Tuning a nanobody against a ferritin/DPS domain protein

The target is a ferritin/DPS domain-containing protein, a member of a family built on a bundle of helices. The site is a mostly helical surface where acidic side chains lie among histidines and small or aliphatic residues, with a loop also contributing.

Target sequence: MSNPQTGRLVQPLDGATVQQEWGTVEENPLRLDRDDAAHVVEALNADHAGAFNLFYLLRKHYWMAAGAEHEQVADVLEDGYERARDLNDALAERITELGGVPASTPPQIQECSPVHLEAEHRFDLRASLDGDLEAYATLAASMRDHVTLAKDVGDEATVELLQDELEALEAEAHEVEELLADDTLVEVSR

Starting nanobody sequence: QVQLQESGGGLVQAGGSLRLSCTTSGFTGNLQAISWFRQAPGEEREFVGAIRVRSGSTDYADSVEGRFTISRDNAKNTFYLQMNSLKTEDTAVYYCARPAVGLFNLSNLRFMAVWGQGTQVTVSS

Backbone model:
């Protein structure tokens, strides 16, 4: 922290003891090299933050679709944000197993995430679903980079985690793609 | 996948200048930064400098600080390495590379997900 005038909207907890600074990695019981673990943790924090933003995006679109004649769309979006939450948790758990600290505050999530949220307006359904598909694609591409990194350092458990989660993520993206392909679901009637 | 293509290499006399280009094409959704590396004969690739796409901030190796400048064009499909006050020890094959998403140590060659093919720079005395 170099300039308090550019500080973040967080509470510093001046009376508390810092047990571990964010961005650091402690030795882990898994005997993975600390420097290698730190690289994986940095990569997983990007995906972890991306999953937060994917959850926010899908949930917003779910709210905007719920209670309308778009019940099928709402069901896909609900499954989607539930899976994004589960992915977010799985990544955080792996980060802690590697000796790291998961990203947790909104400013930190915005800095780490490859997935960017849309503006606060209500957009039409097609634009919303297009944005969801782009977010899925972006997160999947990020996770693919990190499979390669995890393989390179011999972190086979992270490889397996990311591969399993990619399969689930890609299946959900396919469901969104099918919604977009069905003109009867995405067209706006008057 | 993003594809990277370096160009602009060649022969230049010591004290001269040269501008290298790194043209990006294909999928650029994961392009958060571009790093430049170089490899002299018989040596390993070494970091030269990097630019972050969103902020435009740059970092340079100590050996080139003040002499080299990295920039991006307005069309945002090409990055430049402007090399001034060239020395014979700058002779190398120069590569641009895309770091893997979310890895902020842009000088670590282990973090590069995509490499260009390289362009030769030769500085004569």
């Amino acid at each position: 922290m170099s300039n308090p005038q550019t500080g973040r909207l967080v509470q510093p907890l001046d009376g508390a003891t810092v047990q571990q600074e964010w961005g650091t990695v402690e030795e882990n019981p898994l005997r993975l090299d600390r420097d290698d673990a730190a690289h994986v943790v940095e990569a997983l924090n990007a995906d972890h933050a991306g999953a937060f933003n994917l959850f926010y995006l899908l949930r917003k679109h779910y709210w905007m679709a719920a209670g309308a004649e778009h019940e099928q769309v709402a069901d896909v979006l609900e499954d989607g944000y539930e899976r994004a939450r589960d992915l977010n948790d799985a990544l955080a758990e792996r980060i802690t197993e590697l000796g790291g600290v998961p990203a947790s505050t909104p400013p930190q999530i915005q800095e780490c995430s490859p997935v960017h949220l849309e503006a606060e307006h209500r957009f039409d359904l097609r634009a919303s679903l297009d944005g969801d598909l782009e977010a899925y694609a972006t997160l999947a591409a990020s996770m693919r980079d990190h499979v390669t990194l995890a393989k390179d350092v011999g972190d086979e458990a992270t490889v397996e985690l990311l591969q399993d989660e990619l399969e689930a993520l890609e299946a959900e993206a396919h469901e969104v793609e099918e919604l977009l392909a069905d003109d009867t679901l995405v067209e706006v009637s008057r | 996948q993003v594809q990277l293509q370096e160009s602009g290499g060649g022969l230049v006399q010591a004290g001269g200048s040269l501008r290298l280009s790194c043209t990006t094409s294909g999928f650029t959704g994961n392009l958060q930064a571009i790093s430049w590396f170089r490899q002299a004969p018989g040596e390993e690739r070494e970091f030269v400098g990097a630019i972050r796409v969103r902020s435009g901030s740059t970092d340079y190796a100590d050996s080139v600080e003040g002499r080299f400048t990295i920039s991006r064009d307005n069309a945002k499909n090409t990055f430049y390495l402007q090399m001034n006050s060239l020395k014979t020890e700058d002779t190398a094959v120069y590569y641009c590379a895309r770091p893997a998403v979310g890895l902020f140590n842009l000088s670590n060659l282990r973090f590069m997900a995509v490499w260009g093919q390289g362009t030769q720079v030769t500085v004569s005395s």

Residues are numbered sequentially along each chain, not by an antibody scheme. All structures and binding effects described here are computed predictions, and none is an experimental measurement.

The starting nanobody meets the target mainly through CDR3. Its R98 forms a salt bridge with target D145, which binder A100 also touches. Binder V101 rests against target P114 and S142 and makes backbone hydrogen bonds to D145 and H146. Binder L103 lies on target E42, A43 and L149, and binder F104 has a backbone hydrogen bond to E42. Further along, binder R110 pairs with target D36, and binder F111 covers target H39 and L149. In CDR1, N30 contacts target A141. Each variant is made from the best design so far and compared with it, and all mutations are in the binder.

F104S, in CDR3, is predicted to boost binding greatly. The backbone hydrogen bond to target E42 remains, and the serine side chain adds its own hydrogen bond to that glutamate. A small hydroxyl donor probably suits a neighboring carboxylate better than a phenyl ring does. S104 is carried forward.

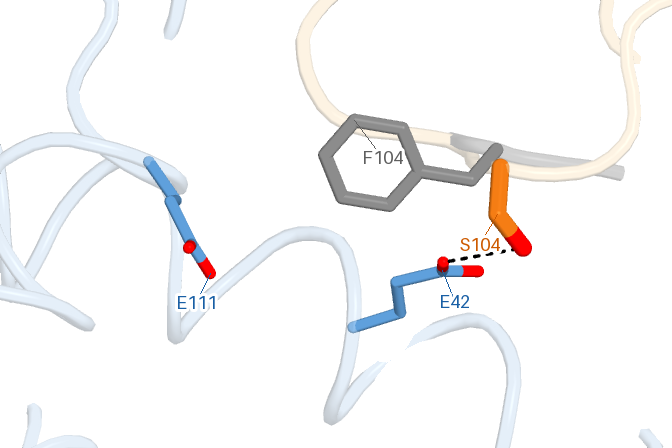
F104S beside target E42 and E111, with the old side chain in gray, the new one in orange and target residues in blue. Dashes in these pictures mark polar contacts in a single prediction; only those that persist from model to model count as bonds in the text.

With A100I, also in CDR3, the modelled interaction gets stronger. Alanine contacts only target D145, whereas isoleucine reaches L149 as well. The larger hydrophobic side chain plausibly fills the space against this helix more fully. I100 joins S104 in the best design so far.

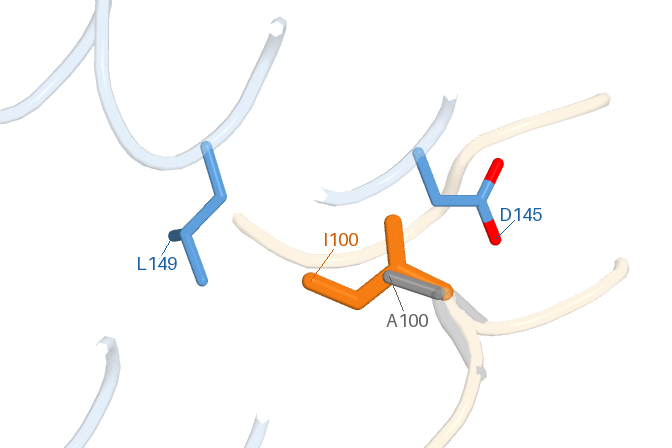
A100I with target D145 and L149.

I100L is strongly disfavored by the calculation. Leucine still contacts target D145 and L149 and adds a backbone hydrogen bond to H146, but the nanobody shifts. Binder N30, Q32 and R54 find new contacts, while binder V101 loses its packing on target P114 and S142 and its backbone bond to D145. Moving the side chain's branch point outward seems to unseat the neighboring residue, and isoleucine stays.

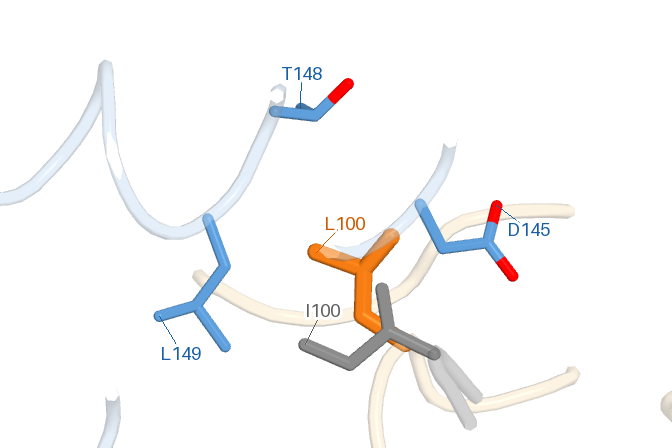
I100L with target D145, T148 and L149.

I100V leaves predicted binding about the same. Valine keeps the contact with target D145 and gives up L149, so reaching L149 is apparently dispensable. Valine and isoleucine both branch at the beta carbon, which suggests that shape near the backbone matters more than length. The best design so far retains I100.

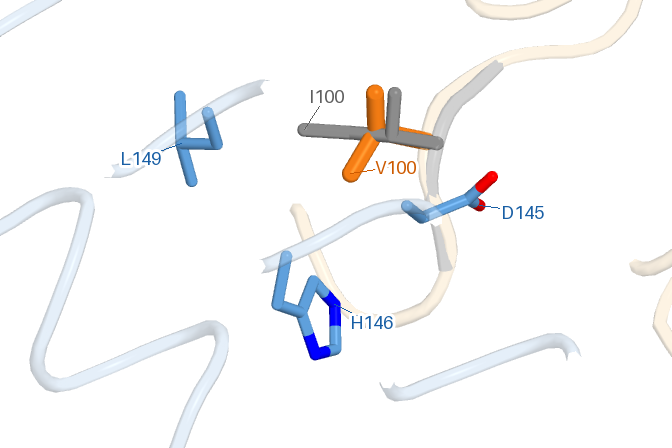
I100V with target D145, H146 and L149.

The CDR3 variant L103M is predicted to bind far more weakly. Leucine sits against target E42, A43 and L149, but with methionine the nanobody cannot be placed reliably. A flexible, unbranched chain may fit this patch poorly, although there are no dependable new contacts to confirm it.

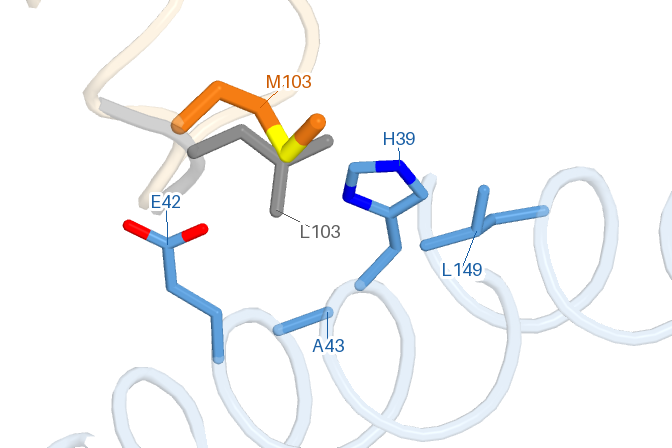
L103M laid onto the earlier design's pose, with target H39, E42, A43 and L149.

G102D, one residue earlier in CDR3, is predicted to diminish binding sharply. Glycine only grazes target E42 and A46, and aspartate leaves the binding arrangement uncertain. Crowding, repulsion from E42 and the loss of glycine's backbone freedom are all possible causes.

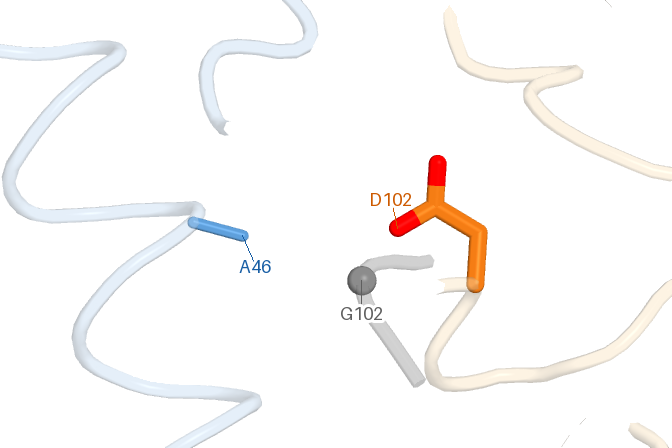
G102D with target A46.

F111L, late in CDR3, makes little difference to the calculation. Leucine holds on to target H39 but no longer reaches L149, and binder R110 loses a salt bridge with target D152. Neither contact appears essential. With no clear gain, F111 stays.

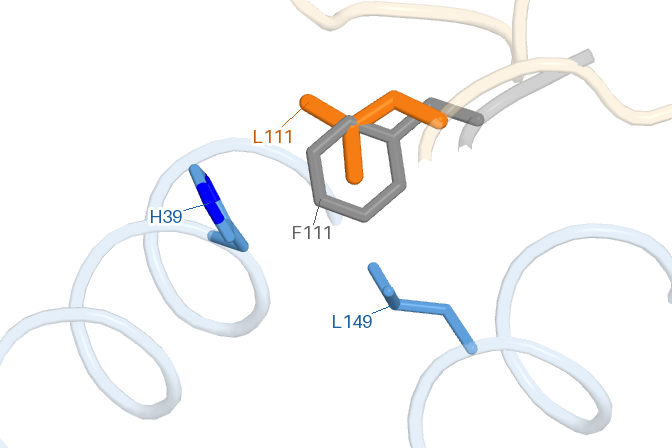
F111L with target H39 and L149.

With R98N in CDR3, the modelled interaction gets much weaker. The salt bridge to target D145 disappears, and asparagine finds no lasting partner. Binder V101 also loses its hold on target S142 and D145, and binder L103 leaves target A43. A new hydrogen bond from binder R54 to the backbone of target S113 does not compensate. The long, charged arginine probably helps seat the surrounding loop.

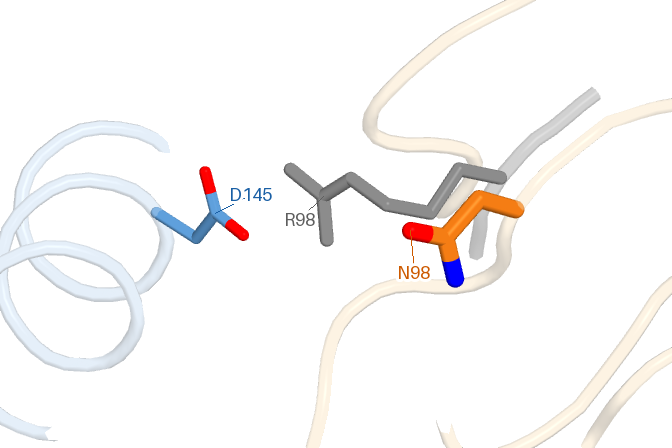
R98N with target D145.

N30A, in CDR1, is favored by the calculation. Asparagine packs against target A141, while alanine only brushes T138 and A141, and binder V101 loses packing on target H146. These contacts do not explain the gain, though removing an amide from beside a nonpolar residue may lower the cost of shedding water. The best design so far now carries N30A/A100I/F104S.

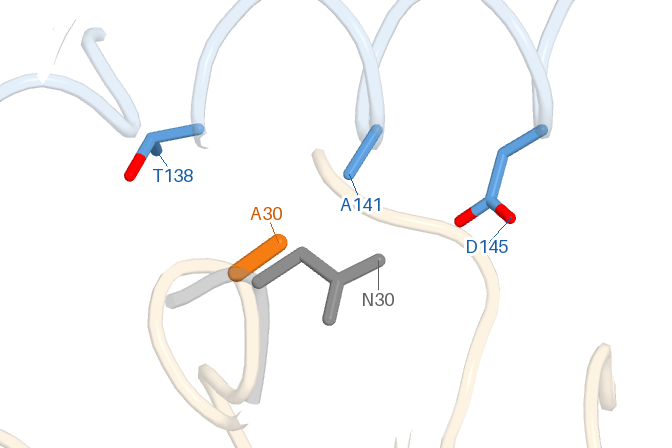
N30A with target T138, A141 and D145.

The G102Y variant is predicted to bind much more weakly. Glycine's light contact with target E42 and A46 gives way to a complex with no trustworthy geometry. Since neutral tyrosine and charged aspartate both fare badly, limited room or a need for glycine's backbone angles is a better inference than charge alone.

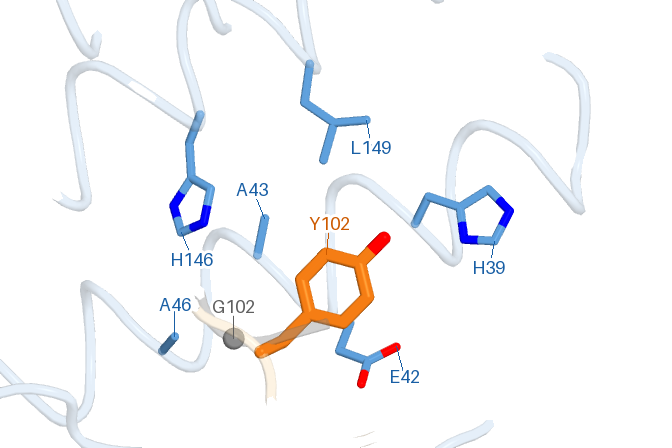
G102Y with target H39, E42, A43, A46, H146 and L149.

L103F is predicted to diminish binding. In the current design leucine contacts target E42 and A43, and phenylalanine extends this to H39 and L149. Touching more residues need not mean fitting better. Taken with methionine, the result suggests a preference for leucine's compact, branched shape.

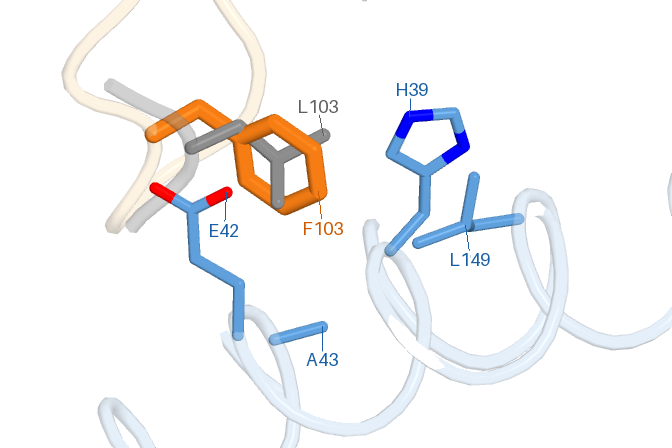
L103F with target H39, E42, A43 and L149.

The calculation strongly disfavors G29Y in CDR1. Glycine lies just within reach of target P114, E134 and T138, whereas tyrosine makes no persistent contact. The nanobody moves, taking binder F27 off target A137 and T138 and binder L103 off target A43. The ring probably cannot be accommodated in the original arrangement.

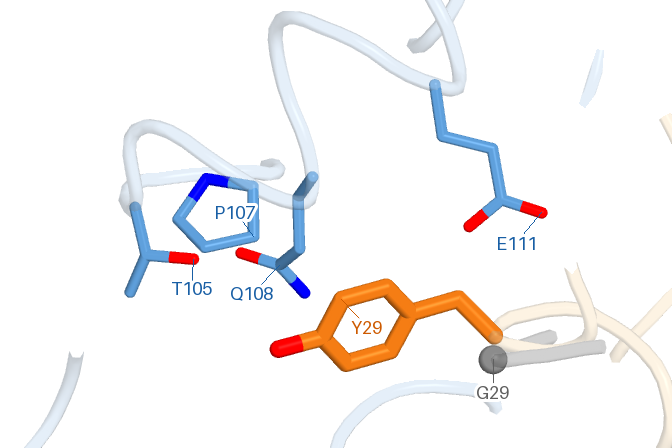
G29Y with the old binder laid onto the new pose, showing target T105, P107, Q108 and E111.

I100L, now made in the design that carries A30, weakens the modelled interaction. Here isoleucine contacts only target D145, and leucine adds L149. Binder L103 also gains target L149, and binder R54 bonds to the backbone of target S113. The added contacts do not account for the loss, but the result again fits a preference for beta branching.

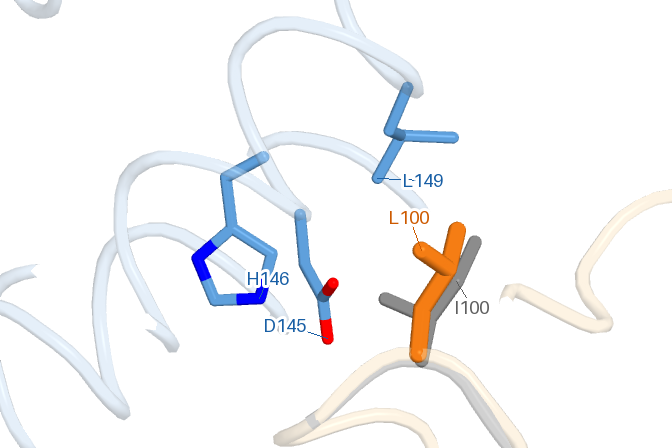
I100L with target D145, H146 and L149.

R98L is predicted to diminish binding severely. Leucine cannot replace the salt bridge with target D145, and no reliable docking emerges. A hydrophobic side chain seems no substitute for arginine's reach and positive charge.

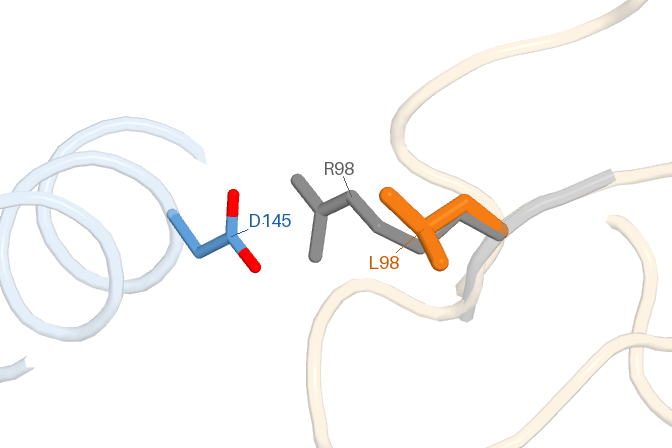
R98L laid onto the earlier design's pose, with target D145.

After R110K in CDR3, the modelled interaction is essentially unchanged. Lysine preserves the charge but loses the salt bridge to target D36 and settles on no other partner. This ion pair appears to contribute much less than the one made by binder R98. R110 is retained.

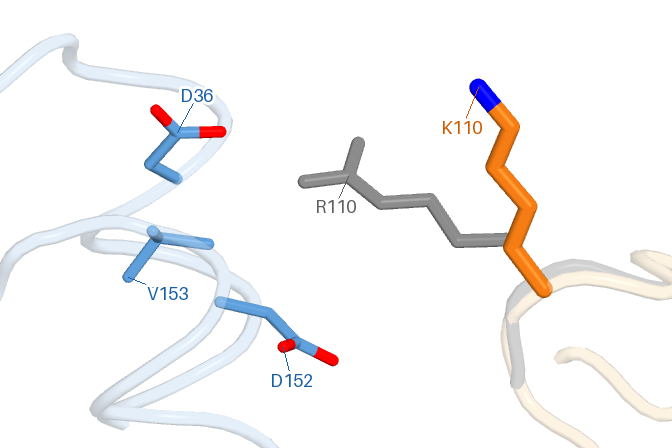
R110K with target D36, D152 and V153.

I100N is heavily disfavored by the calculation. Isoleucine's packing on target D145 fades to a glancing contact with D145 and L149, although binder L103 picks up target L149. Asparagine is polar and lacks the beta branch, so it likely supplies neither the surface nor the shape that isoleucine and valine share.

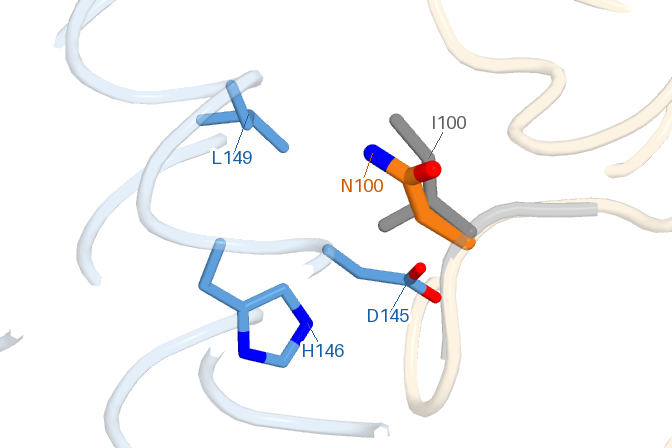
I100N with target D145, H146 and L149.

With R98Y, the nanobody is predicted to bind far more weakly. The ion pair with target D145 is gone, and the placement of the binder becomes uncertain. Amide, aliphatic and aromatic replacements all fall well short here, which points to the charged group as the missing feature.

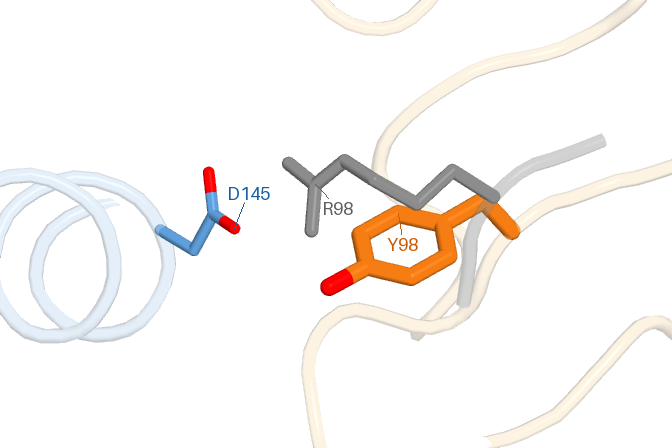
R98Y with target D145.

F27M, in CDR1, makes the modelled interaction weaker. Phenylalanine spans target A137 and T138, while methionine touches only A137. A broad, rigid ring probably covers these small helical side chains better than a narrow, flexible chain, and F27 is kept.

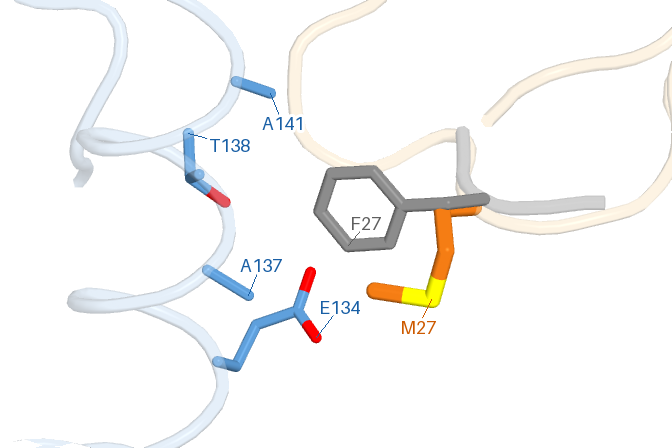
F27M with target E134, A137, T138 and A141.

The best design overall is N30A/A100I/F104S. It is predicted to bind far more tightly than the start, and its interface is modelled with confidence. Alongside the CDR1 and CDR3 contacts, R54 in CDR2 packs against and hydrogen bonds to target H116.

Final nanobody sequence: QVQLQESGGGLVQAGGSLRLSCTTSGFTGALQAISWFRQAPGEEREFVGAIRVRSGSTDYADSVEGRFTISRDNAKNTFYLQMNSLKTEDTAVYYCARPIVGLSNLSNLRFMAVWGQGTQVTVSS

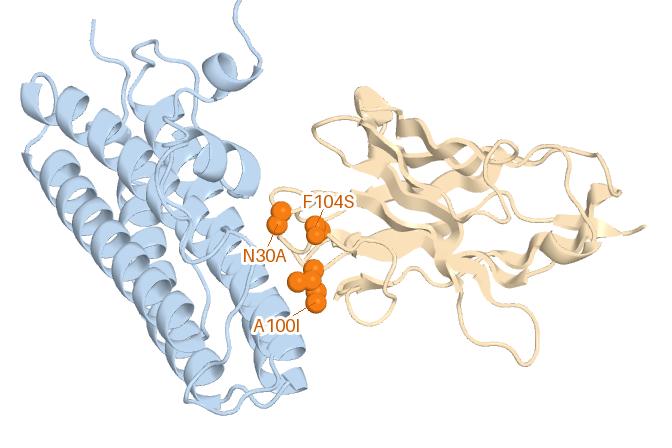
The whole final complex, with the target in pale blue, the binder in pale orange and side chains that differ from the start as orange spheres.

Against this target, the predictions favor an interface carried by binder positions 98 to 104. They favor arginine at 98 to pair with target D145, and a beta-branched hydrophobic residue, isoleucine or valine, at 100. Binder V101, which is never varied, supplies backbone hydrogen bonds to target D145 and H146. Glycine is preferred at binder position 102, leucine at 103 against target E42 and A43, and serine at 104 as a hydrogen bond donor to E42. In CDR1, the predictions favor phenylalanine at 27 and small residues at 29 and 30. Binder positions 110 and 111 are more forgiving, accepting lysine and leucine respectively.

The predictions disfavor uncharged replacements at binder position 98, leucine or asparagine at 100, and methionine or phenylalanine at 103. They also argue against adding bulk at binder G29 or G102, where a residue that hardly contacts the target may be what lets its neighbors fit.